# Designing an antibody against a Dactylosporangium antitoxin domain

The surface this antibody covers is made of several helices and the loops beside them, with many arginines among its small and aromatic residues. It belongs to an antitoxin Xre/MbcA/ParS-like toxin-binding domain-containing protein from Dactylosporangium.

Target sequence, possibly one domain of the protein: MTVGVLSTSGIDRCVALLGEELTAYIAGAASVGEFHRWRTDRVRWSQFAVRIQGAVEVADTFARANRLGAAAGWLREVGAAGVAGRSPARLLREATGDTFKRVLDSAERFTRR

Starting antibody Fv: VH: QVQLVQSGAEVKKPGSSVKVSCKASGGTFSDSRYSWVRQAPGQGLEWMGWIFPFDGFTNYAQKFQGRVIITADESSNTAYMELNSLKSEDTAVYYCAKTPSPEEAGPDYSGFSALDIWGQGTMVTVSS VL: DIVLTQTPLSLPVSLGDQASISCRSSQSVDEFEDFNYLHWYLQKPGQSPKLLIYKISNRHSGVPDRFSGSGSGTDFTLKISRVEAEDLGVYFCSQRDPSGRYTFGAGTKLELK

This is the structural model for those sequences.
């Protein structure tokens, strides 16, 4: 894990904003229990740090629009980021190419309304 | 509370098309997904597809791909399902149903994929 | 596509009986399979289906506590502790698959002996 990019408080913030299940899912874990075990193994943090940061940026986008309560639901909506068969949360979990920009741009369009 | 009111019963001939409407009152129409589910007489429930009115994105059951067109009109808060090339086996009650909006689903997302509000159903009879 | 197998297809009961309805999924319903949670619906005679239980075990608003849902993996159960006349009808389980498509079980008809 990169120092100063993801910390225990950063993970806790994502859980506070989006819930434990969604945080564990976006991180790439198979279950909440697996994510709890990952949190005790700092070598693994680099594997999910950028995904957690992306999730927090989405939540912050919703918060700035005074719509934070919709962030977790929106992240679960298949097709909400314009990709068939994929939720925004799935796109963050896959963490490929321009995925983060697509998800963030879609969140900004949805919340600007 | 959101209510879904569907258009009235239809009698159609084989080979024709039907378009059923589903008007939402209350809530935020464009933020929820609207599914169409049919039930042939004495049979179970069969999901046909959904639309997300915000951007018009649709998802169809493979069985109905190419025959069903689901649309939405934000100005009237109405979703539509059009089924083409009707056959006698398309005789069924057609329901619209919605999932919660993202705000209604909330941070724990319990029930976000549940069809929590259903219309009254529209009987479509296909006979020669 | 997910296949949901309900058993029994018909469940004759006397009022006051306990009732148990099974739903087996062809795919594991781990909570992290793109949020493909198992839900239960009741369709009373002459009515539209109504949501009964969402996310395996949560009762929808207004559903009496004699209804309970449980299960994990591929096997799920809906129980009614004391059947009342208003509980008669057809019970359906349902899931959404990873691509956002819905599947229903064939239904279990709860009817008087």
């Amino acid at each position: 894990m990169t120092v100063g990019v993801l910390s225990t408080s950063g993970i806790d913030r994502c859980v506070a904003l989006l819930g434990e299940e969604l945080t564990a899912y976006i991180a790439g874990a198979a279950s909440v229990g697996e994510f709890h075990r990952w949190r005790t193994d700092r070598v693994r943090w680099s594997q999910f740090a950028v995904r957690i940061q992306g999730a927090v940026e989405v939540a912050d986008t919703f918060a700035r629009a005074n719509r934070l309560g919709a962030a977790a639901g929106w992240l679960r909506e298949v097709g909400a980021a314009g990709v068939a068969g994929r939720s925004p949360a799935r796109l963050l979990r896959e963490a490929t190419g321009d995925t983060f920009k697509r998800v963030l741009d879609s969140a900004e369009r949805f919340t600007r309304r | 509370q959101v209510q879904l009111v569907q258009s009235g019963a239809e009698v159609k001939k084989p080979g024709s098309s039907v378009k059923v409407s589903c008007k939402a009152s209350g809530g935020t129409f464009s933020d929820s997904r609207y599914s169409w589910v049919r039930q042939a007489p004495g049979q179970g429930l069969e999901w046909m597809g959904w639309i997300f009115p915000f951007d018009g994105f649709t998802n169809y059951a493979q069985k109905f791909q190419g025959r069903v067109i689901i649309t939405a009109d934000e100005s009237s808060n109405t979703a539509y399902m059009e089924l083409n090339s009707l056959k006698s086996e398309d005789t069924a009650v057609y329901y619209c149903a919605k999932t919660p909006s993202p705000e209604e689903a909330g941070p724990d997302y319990s029930g976000f994929s549940a069809l929590d509000i259903w219309g009254q159903g529209t009987m479509v009879t296909v006979s020669s | 596509d997910i296949v949901l197998t309900q058993t029994p297809l018909s469940l004759p009961v006397s009022l006051g009986d306990q009732a148990s309805i099974s739903c087996r999924s062809s795919q594991s319903v781990d909570e992290f399979e793109d949020f493909n949670y198992l839900h239960w619906y009741l369709q009373k005679p002459g009515q539209s289906p109504k949501l009964l239980i969402y996310k395996i075990s949560n009762r929808h608003s207004g559903v009496p506590d004699r209804f309970s849902g449980s299960g994990s993996g591929t096997d799920f159960t809906l129980k009614i502790s004391r059947v009342e006349a208003e509980d008669l009808g057809v019970y359906f389980c349902s899931q959404r698959d990873p691509s956002g498509r819905y599947t229903f079980g064939a239904g279990t008809k709860l009817e008087l002996k």

All structures and binding outcomes here are computed predictions, with no laboratory measurement behind them.

H: and L: mark the antibody's heavy and light chains, each numbered sequentially, and target residues have no prefix. Each step is compared with the parent sequence, the best design so far.

## Step 1: H:F57V + L:S99D

H:F57, in CDR-H2, rests on G79 and A84, while L:S99, in CDR-L3, grazes V78 and G85. Is this variant a tighter or a looser binder than the parent sequence?

Tighter, by prediction, and both substitutions carry forward. H:V57 meets G82 and A84, and L:D99 forms a salt bridge with R86. H:F52 also gains G79 and A80, and H:F54 gains R109. The smaller side chain may let CDR-H2 settle closer, but the new charge pair could equally be responsible.

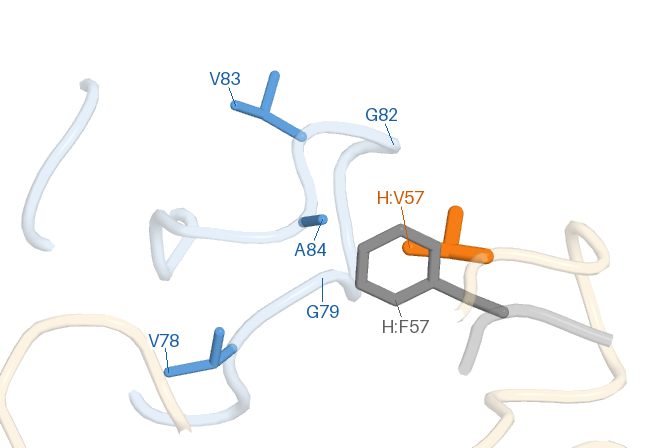
H:F57V near G79, G82 and A84, with the old side chain gray, the new one orange and target residues blue. The close-ups each come from a single predicted structure, whose polar contacts are dashed; a bond that most other predictions lack is treated as absent in the text.

## Step 2: H:D55N

H:D55, in CDR-H2, forms a salt bridge with R109. Would ordering H:D55N give you a better binder?

Yes, a better one is predicted, and it becomes the parent sequence. H:N55 gives up the salt bridge and hydrogen-bonds to the backbone of G79 and A80. An amide can donate hydrogen bonds, unlike a carboxylate, which probably suits this loop's exposed backbone.

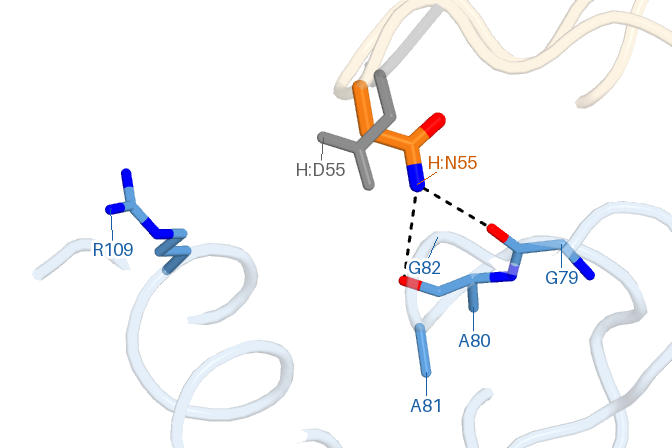
H:D55N with G79, A80 and R109.

## Step 3: H:F112I + L:G100L

H:F112, in CDR-H3, lies against R76, and L:G100, in CDR-L3, only brushes V78. What's the verdict on this pair?

Strongly unfavourable, with much weaker predicted binding. H:I112 has no steady contact, although L:L100 packs against V78 and G85. Losing the R76 contact may hurt, or CDR-L3 may need glycine's small size and flexibility.

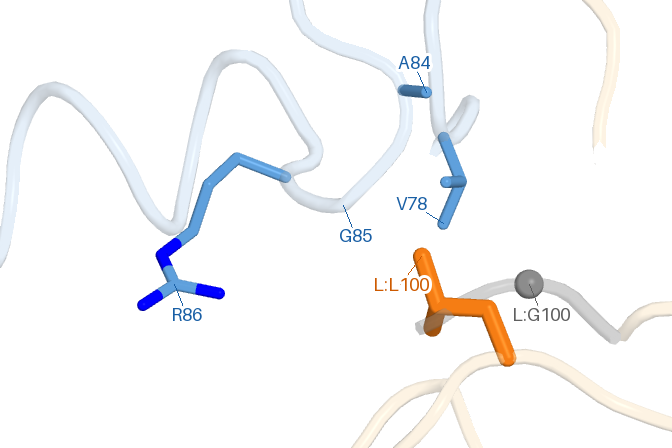
L:G100L beside V78 and G85.

## Step 4: H:P102M

H:P102, in CDR-H3, nestles against A70, G73, W74 and F110. Would the methionine variant outcompete the parent sequence?

No, it is expected to lose. H:M102 keeps all four partners and adds E77, while H:F52 loses G79. Proline's compact ring probably fits this spot and stiffens the loop in a way that a longer chain cannot.

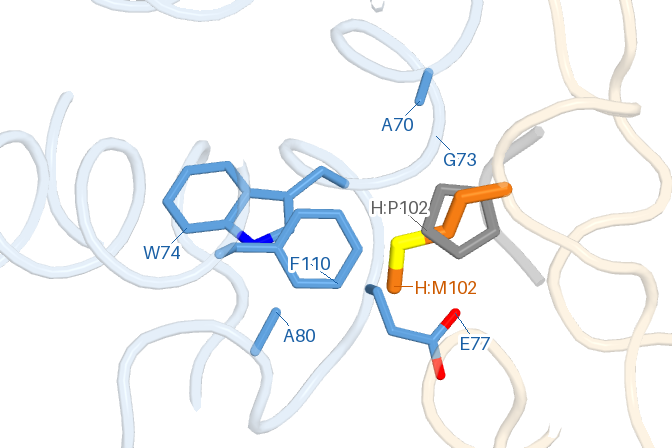
H:P102M among A70, G73, W74, E77 and F110.

## Step 5: H:F52G + H:P102L

H:F52, in CDR-H2, covers E77, G79 and A80, and H:P102 has its same four partners. Do these substitutions tighten or loosen binding?

They loosen it greatly in the model. H:L102 retains the proline's contacts, but H:G52 holds none. Nearby, H:F54 trades R109 for A80, and H:V57 trades G82 and A84 for G79. Removing the aromatic ring may unsettle CDR-H2, though this pair alone cannot assign blame.

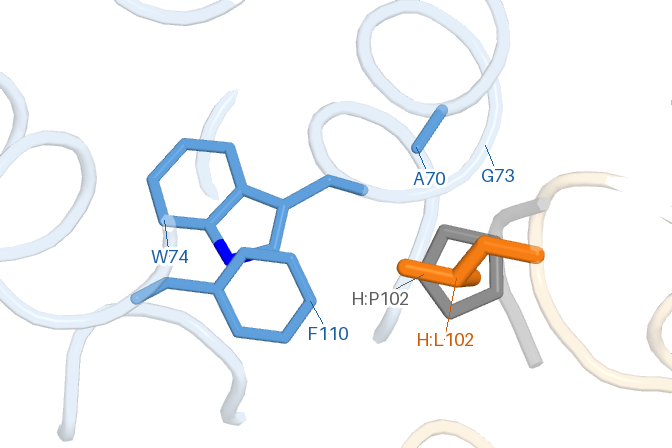
H:P102L with A70, G73, W74 and F110.

## Step 6: H:P102L

Here leucine alone replaces the proline that touches A70, G73, W74 and F110. Is this a better binder to order?

No, it is predicted to be worse. H:L102 loses A70, and H:F52 loses G79. As with methionine, a larger hydrophobic side chain seems a poor replacement for the ring. The loss is smaller than in step 5, suggesting that H:F52G added its own cost there.

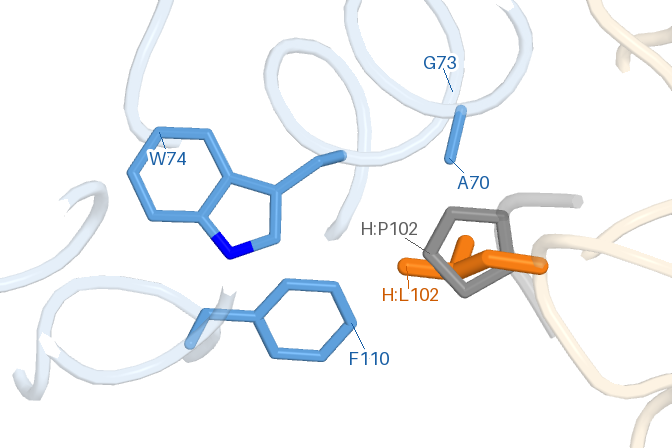
H:P102L beside A70, G73, W74 and F110.

## Step 7: H:D31E + H:V57F

H:D31, in CDR-H1, pairs with R67 and touches F110, while H:V57 contacts G82 and A84. What's the verdict?

Unfavourable, as computed binding weakens. H:E31 keeps the aspartate's contacts. H:F57 adds G79, but H:F52 loses both E77 and G79. The restored ring may crowd its neighbour away from the target, although its effect is not isolated.

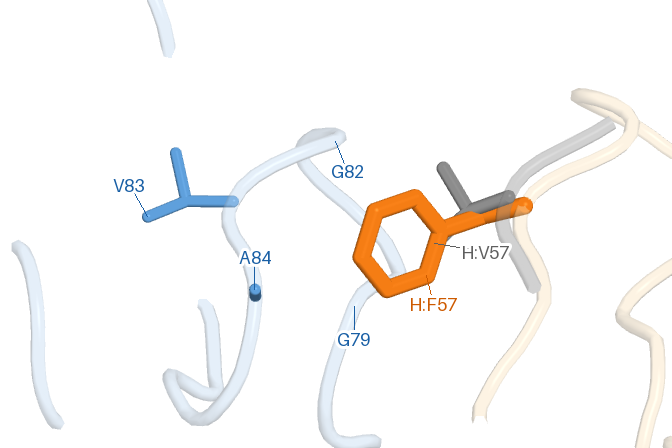
H:V57F near G79, G82 and A84.

## Step 8: H:D31E + H:Y109G + H:F112L + L:R96K

H:D31 contacts R67 and F110. In CDR-H3, H:Y109 and H:F112 both lean on R76, and in CDR-L3, L:R96 touches V78. Would this variant outcompete the parent sequence?

Yes, the prediction is that it would, and all four substitutions carry forward. H:E31 and L:K96 preserve their predecessors' contacts. H:G109 scarcely reaches R76, H:L112 packs against both R76 and E77, and H:F52 loses G79.

Removing two rings may relieve crowding around R76, but no single substitution can take the credit. The presence of H:D31E here does make H:V57F the likelier cause of the loss in step 7.

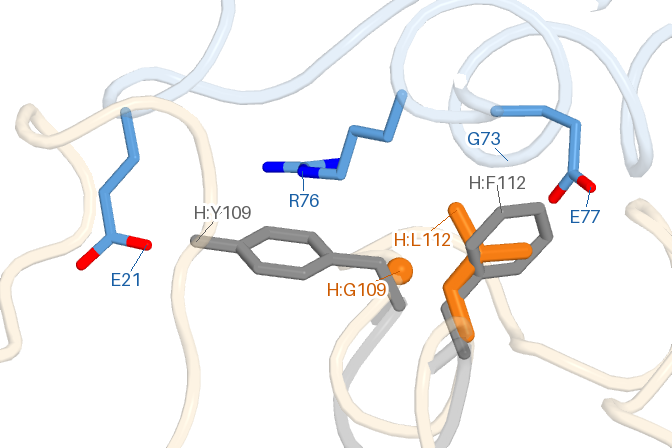
H:F112L and H:Y109G around R76 and E77.

## Step 9: L:D30N

L:D30, in CDR-L1, has no steady target contact. Does asparagine make a tighter or a looser binder?

Neither, since predicted affinity about matches the parent sequence, which stays. L:N30 makes no steady contact either, so this charge probably matters little.

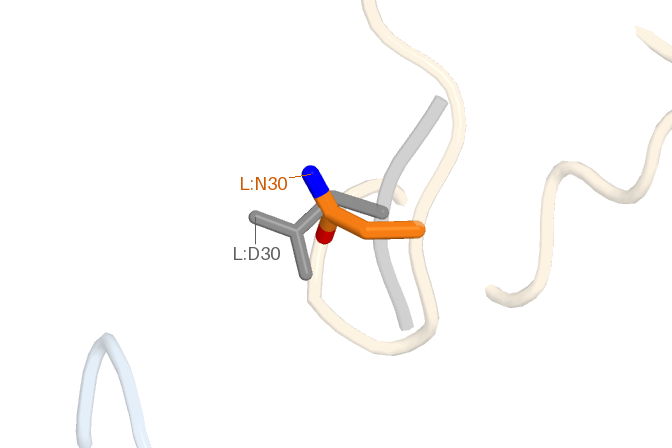
L:D30N, with no target residue close enough to show.

## Step 10: H:F52K + H:T58Y + L:E31K + L:P98D

H:F52 covers E77 and A80, and H:T58 grazes A84. L:E31 touches the like-charged E21 and forms a salt bridge with R76, while L:P98 hydrogen-bonds to R90 through backbone. Would ordering this variant get you a better binder?

No, a worse one is expected. H:K52 forms a salt bridge with E77 and packs along E77, G79 and A80, while H:R33 loses its packing on E77. H:Y58 still just grazes A84, which H:W50 now contacts. L:K31 has no steady partner, and L:D98 only skims G85, R86 and R90. The new charge pair may not repay the lost bonds to R76 and R90.

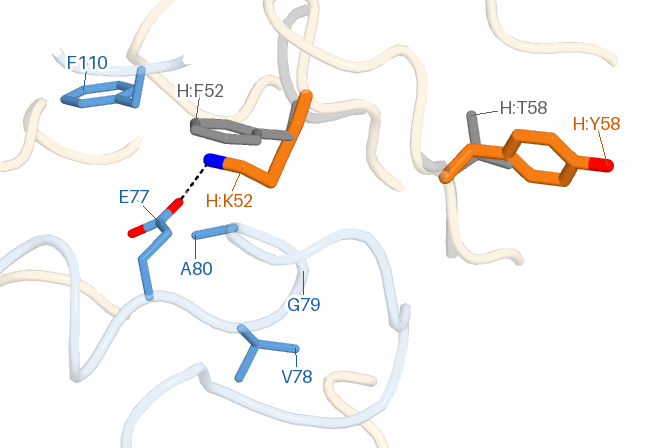
H:F52K and H:T58Y, with E77, G79 and A80.

## Step 11: H:F52D + H:D108N

H:F52 rests on E77 and A80, and H:D108, in CDR-H3, makes a backbone hydrogen bond to R76. What's the verdict on these two?

Unfavourable, with weaker modelled binding. H:N108 keeps the hydrogen bond, but H:D52 hardly reaches G79 and A80. Replacing the ring with a short acid near E77 is the likelier cause, though the lost charge at H:108 could contribute.

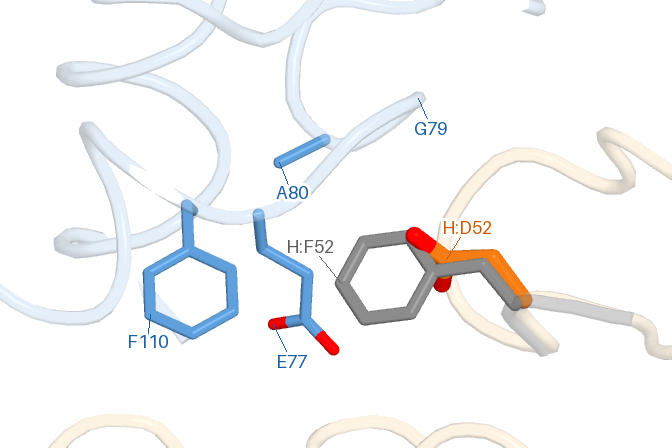
H:F52D near E77, G79 and A80.

## Step 12: H:F54A + L:E31I

H:F54, in CDR-H2, lies across R109, F110 and R113, and L:E31 contacts E21 and R76. Would this variant beat the parent sequence to the target?

Probably not, as they are predicted to be evenly matched, and the parent sequence stays. H:A54 keeps F110 and R113, and both its backbone and H:S30 gain hydrogen bonds to R113. L:I31 touches only E21, and H:R33 loses its packing on E77. The new bonds and the relief of charge repulsion may offset the lost contacts.

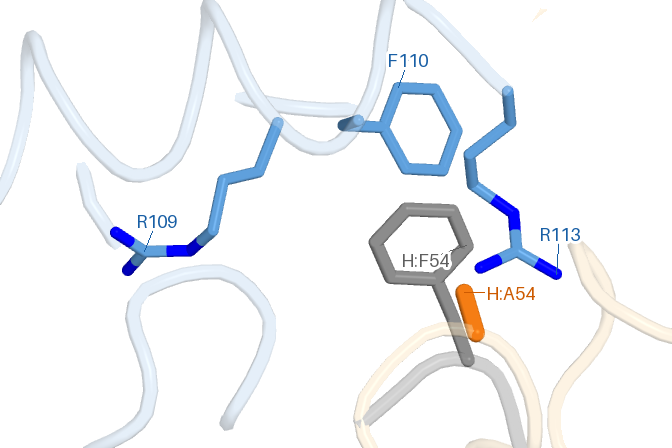
H:F54A beside R109, F110 and R113.

## Step 13: H:F52D + H:F54P + H:P107V + L:D34A

H:F52 covers E77 and A80, and H:F54 covers R109, F110 and R113. H:P107, in CDR-H3, brushes L18, A72 and R76. L:D34, in CDR-L1, hydrogen-bonds to Y25 and packs against R90 in a salt bridge. Is the variant tighter or looser?

Far looser, by prediction. H:V107 gains L18 packing and a backbone hydrogen bond to R76. However, H:D52 only skims G79 and A80, H:P54 holds just R113, L:A34 loses its partners, and L:F35 loses A89. Weakening both chains' contacts at once probably explains the large drop.

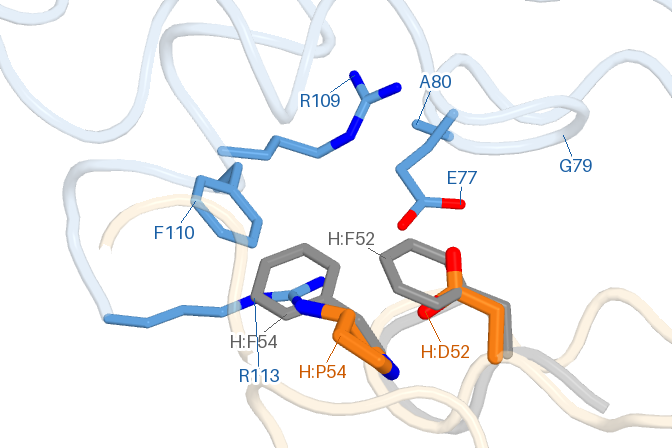
H:F54P and H:F52D, with E77, A80, F110 and R113.

## Step 14: H:E31S + H:F52N + H:D108Y + H:L112D

H:E31 pairs with R67 and touches F110, and H:F52 covers E77 and A80. H:D108 bonds to R76 through backbone, and H:L112 packs against R76 and E77. Would this be a better binder to order?

No, it is computed to be worse. H:Y108 keeps its bond and adds L17, L18 and G19, and H:N52 hydrogen-bonds to E77. But H:S31 scarcely meets R67, H:D112 keeps only R76, and L:F35 loses A89. The tyrosine's extra reach apparently cannot make up for the lost salt bridge and hydrophobic packing.

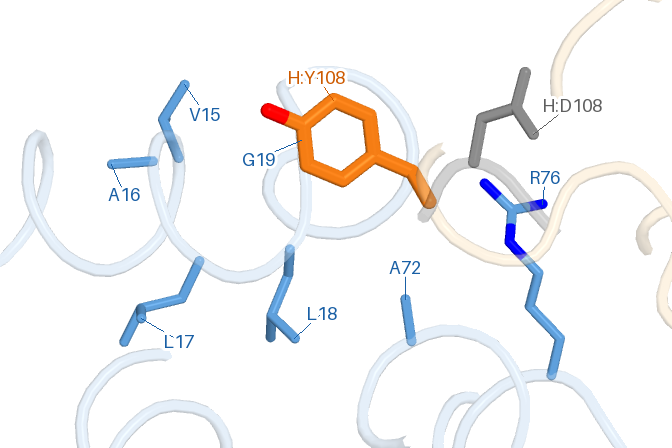
H:D108Y near L17, L18, G19 and R76.

## Step 15: L:N36S

L:N36, in CDR-L1, makes no lasting target contact. What's the verdict on serine?

Neutral, with predicted binding about unchanged, so the parent sequence stays. L:S36 also lacks a partner, which probably explains why either small polar residue serves.

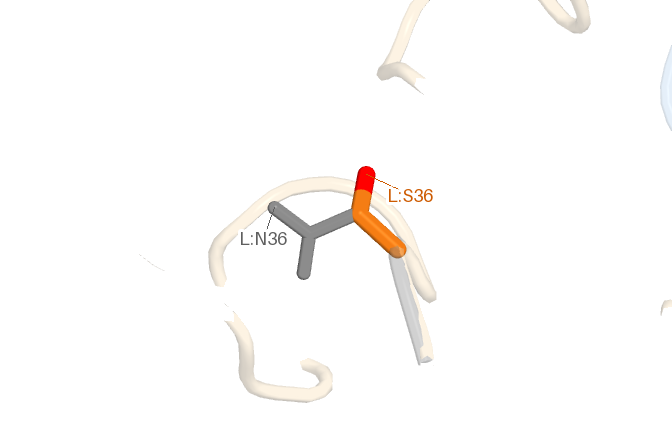
L:N36S, with no target residue near enough to draw.

## Step 16: H:S30A

H:S30, in CDR-H1, lightly touches R113. Would the alanine variant outcompete the parent sequence?

Probably not, since the two look level in the prediction, and the parent sequence stays. H:A30 has no steady contact, L:F35 loses A89, and L:E31 no longer brings its charge close to E21. The serine's hydroxyl seems to contribute little.

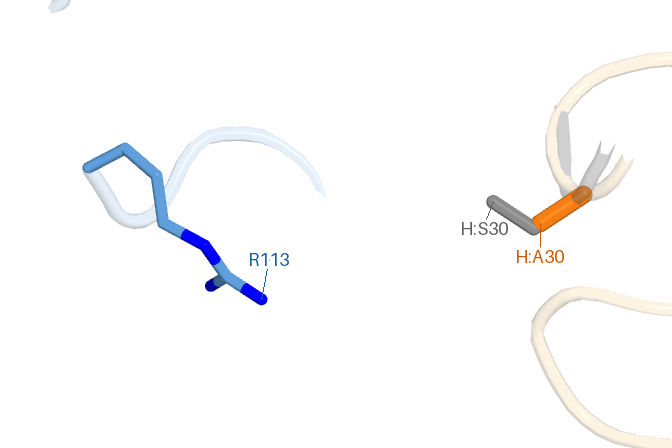
H:S30A beside R113.

## What this target wants from a binder

The best design comes from step 8 and carries H:D31E + H:D55N + H:F57V + H:Y109G + H:F112L + L:R96K + L:S99D. It is predicted to bind far better than the start, with a confidently modelled interface.

Final sequence: VH: QVQLVQSGAEVKKPGSSVKVSCKASGGTFSESRYSWVRQAPGQGLEWMGWIFPFNGVTNYAQKFQGRVIITADESSNTAYMELNSLKSEDTAVYYCAKTPSPEEAGPDGSGLSALDIWGQGTMVTVSS VL: DIVLTQTPLSLPVSLGDQASISCRSSQSVDEFEDFNYLHWYLQKPGQSPKLLIYKISNRHSGVPDRFSGSGSGTDFTLKISRVEAEDLGVYFCSQKDPDGRYTFGAGTKLELK

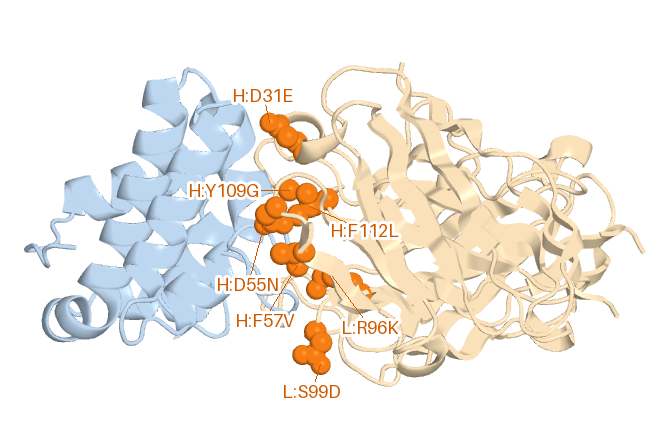
The final complex, with the target pale blue, the binder pale orange and side chains that differ from the start as orange spheres.

The predictions favour acids facing the target's arginines: H:E31 and H:E103 at R67, L:D34 at R90, L:E31 at R76 and the framework's H:E74 at R113. H:R33 and L:K55 meet the acids E77 and E21, while L:F32 and L:F35 pack around Y25. Several of these positions were never varied, and not every charge pair matters equally. The bridge from L:D99 to R86 is absent from the final model, and giving up the one to R109 helps.

Along the stretch from E77 to A84, the predictions favour an aromatic ring at H:52, a hydrogen-bonding amide at H:55 and a small hydrophobic residue at H:57. CDR-H3 does best with proline at H:102, against W74 and F110, and the best design has leucine at H:112 and glycine at H:109 near R76. L:30, L:36 and H:30 tolerate mild changes, and H:54 accepts alanine alongside L:E31I.

The predictions argue against longer side chains at H:102, against combining H:F112I with L:G100L, and against replacing H:F52, which fares worse every time, though always alongside other substitutions. Fit appears to matter more on this surface than simply touching more residues.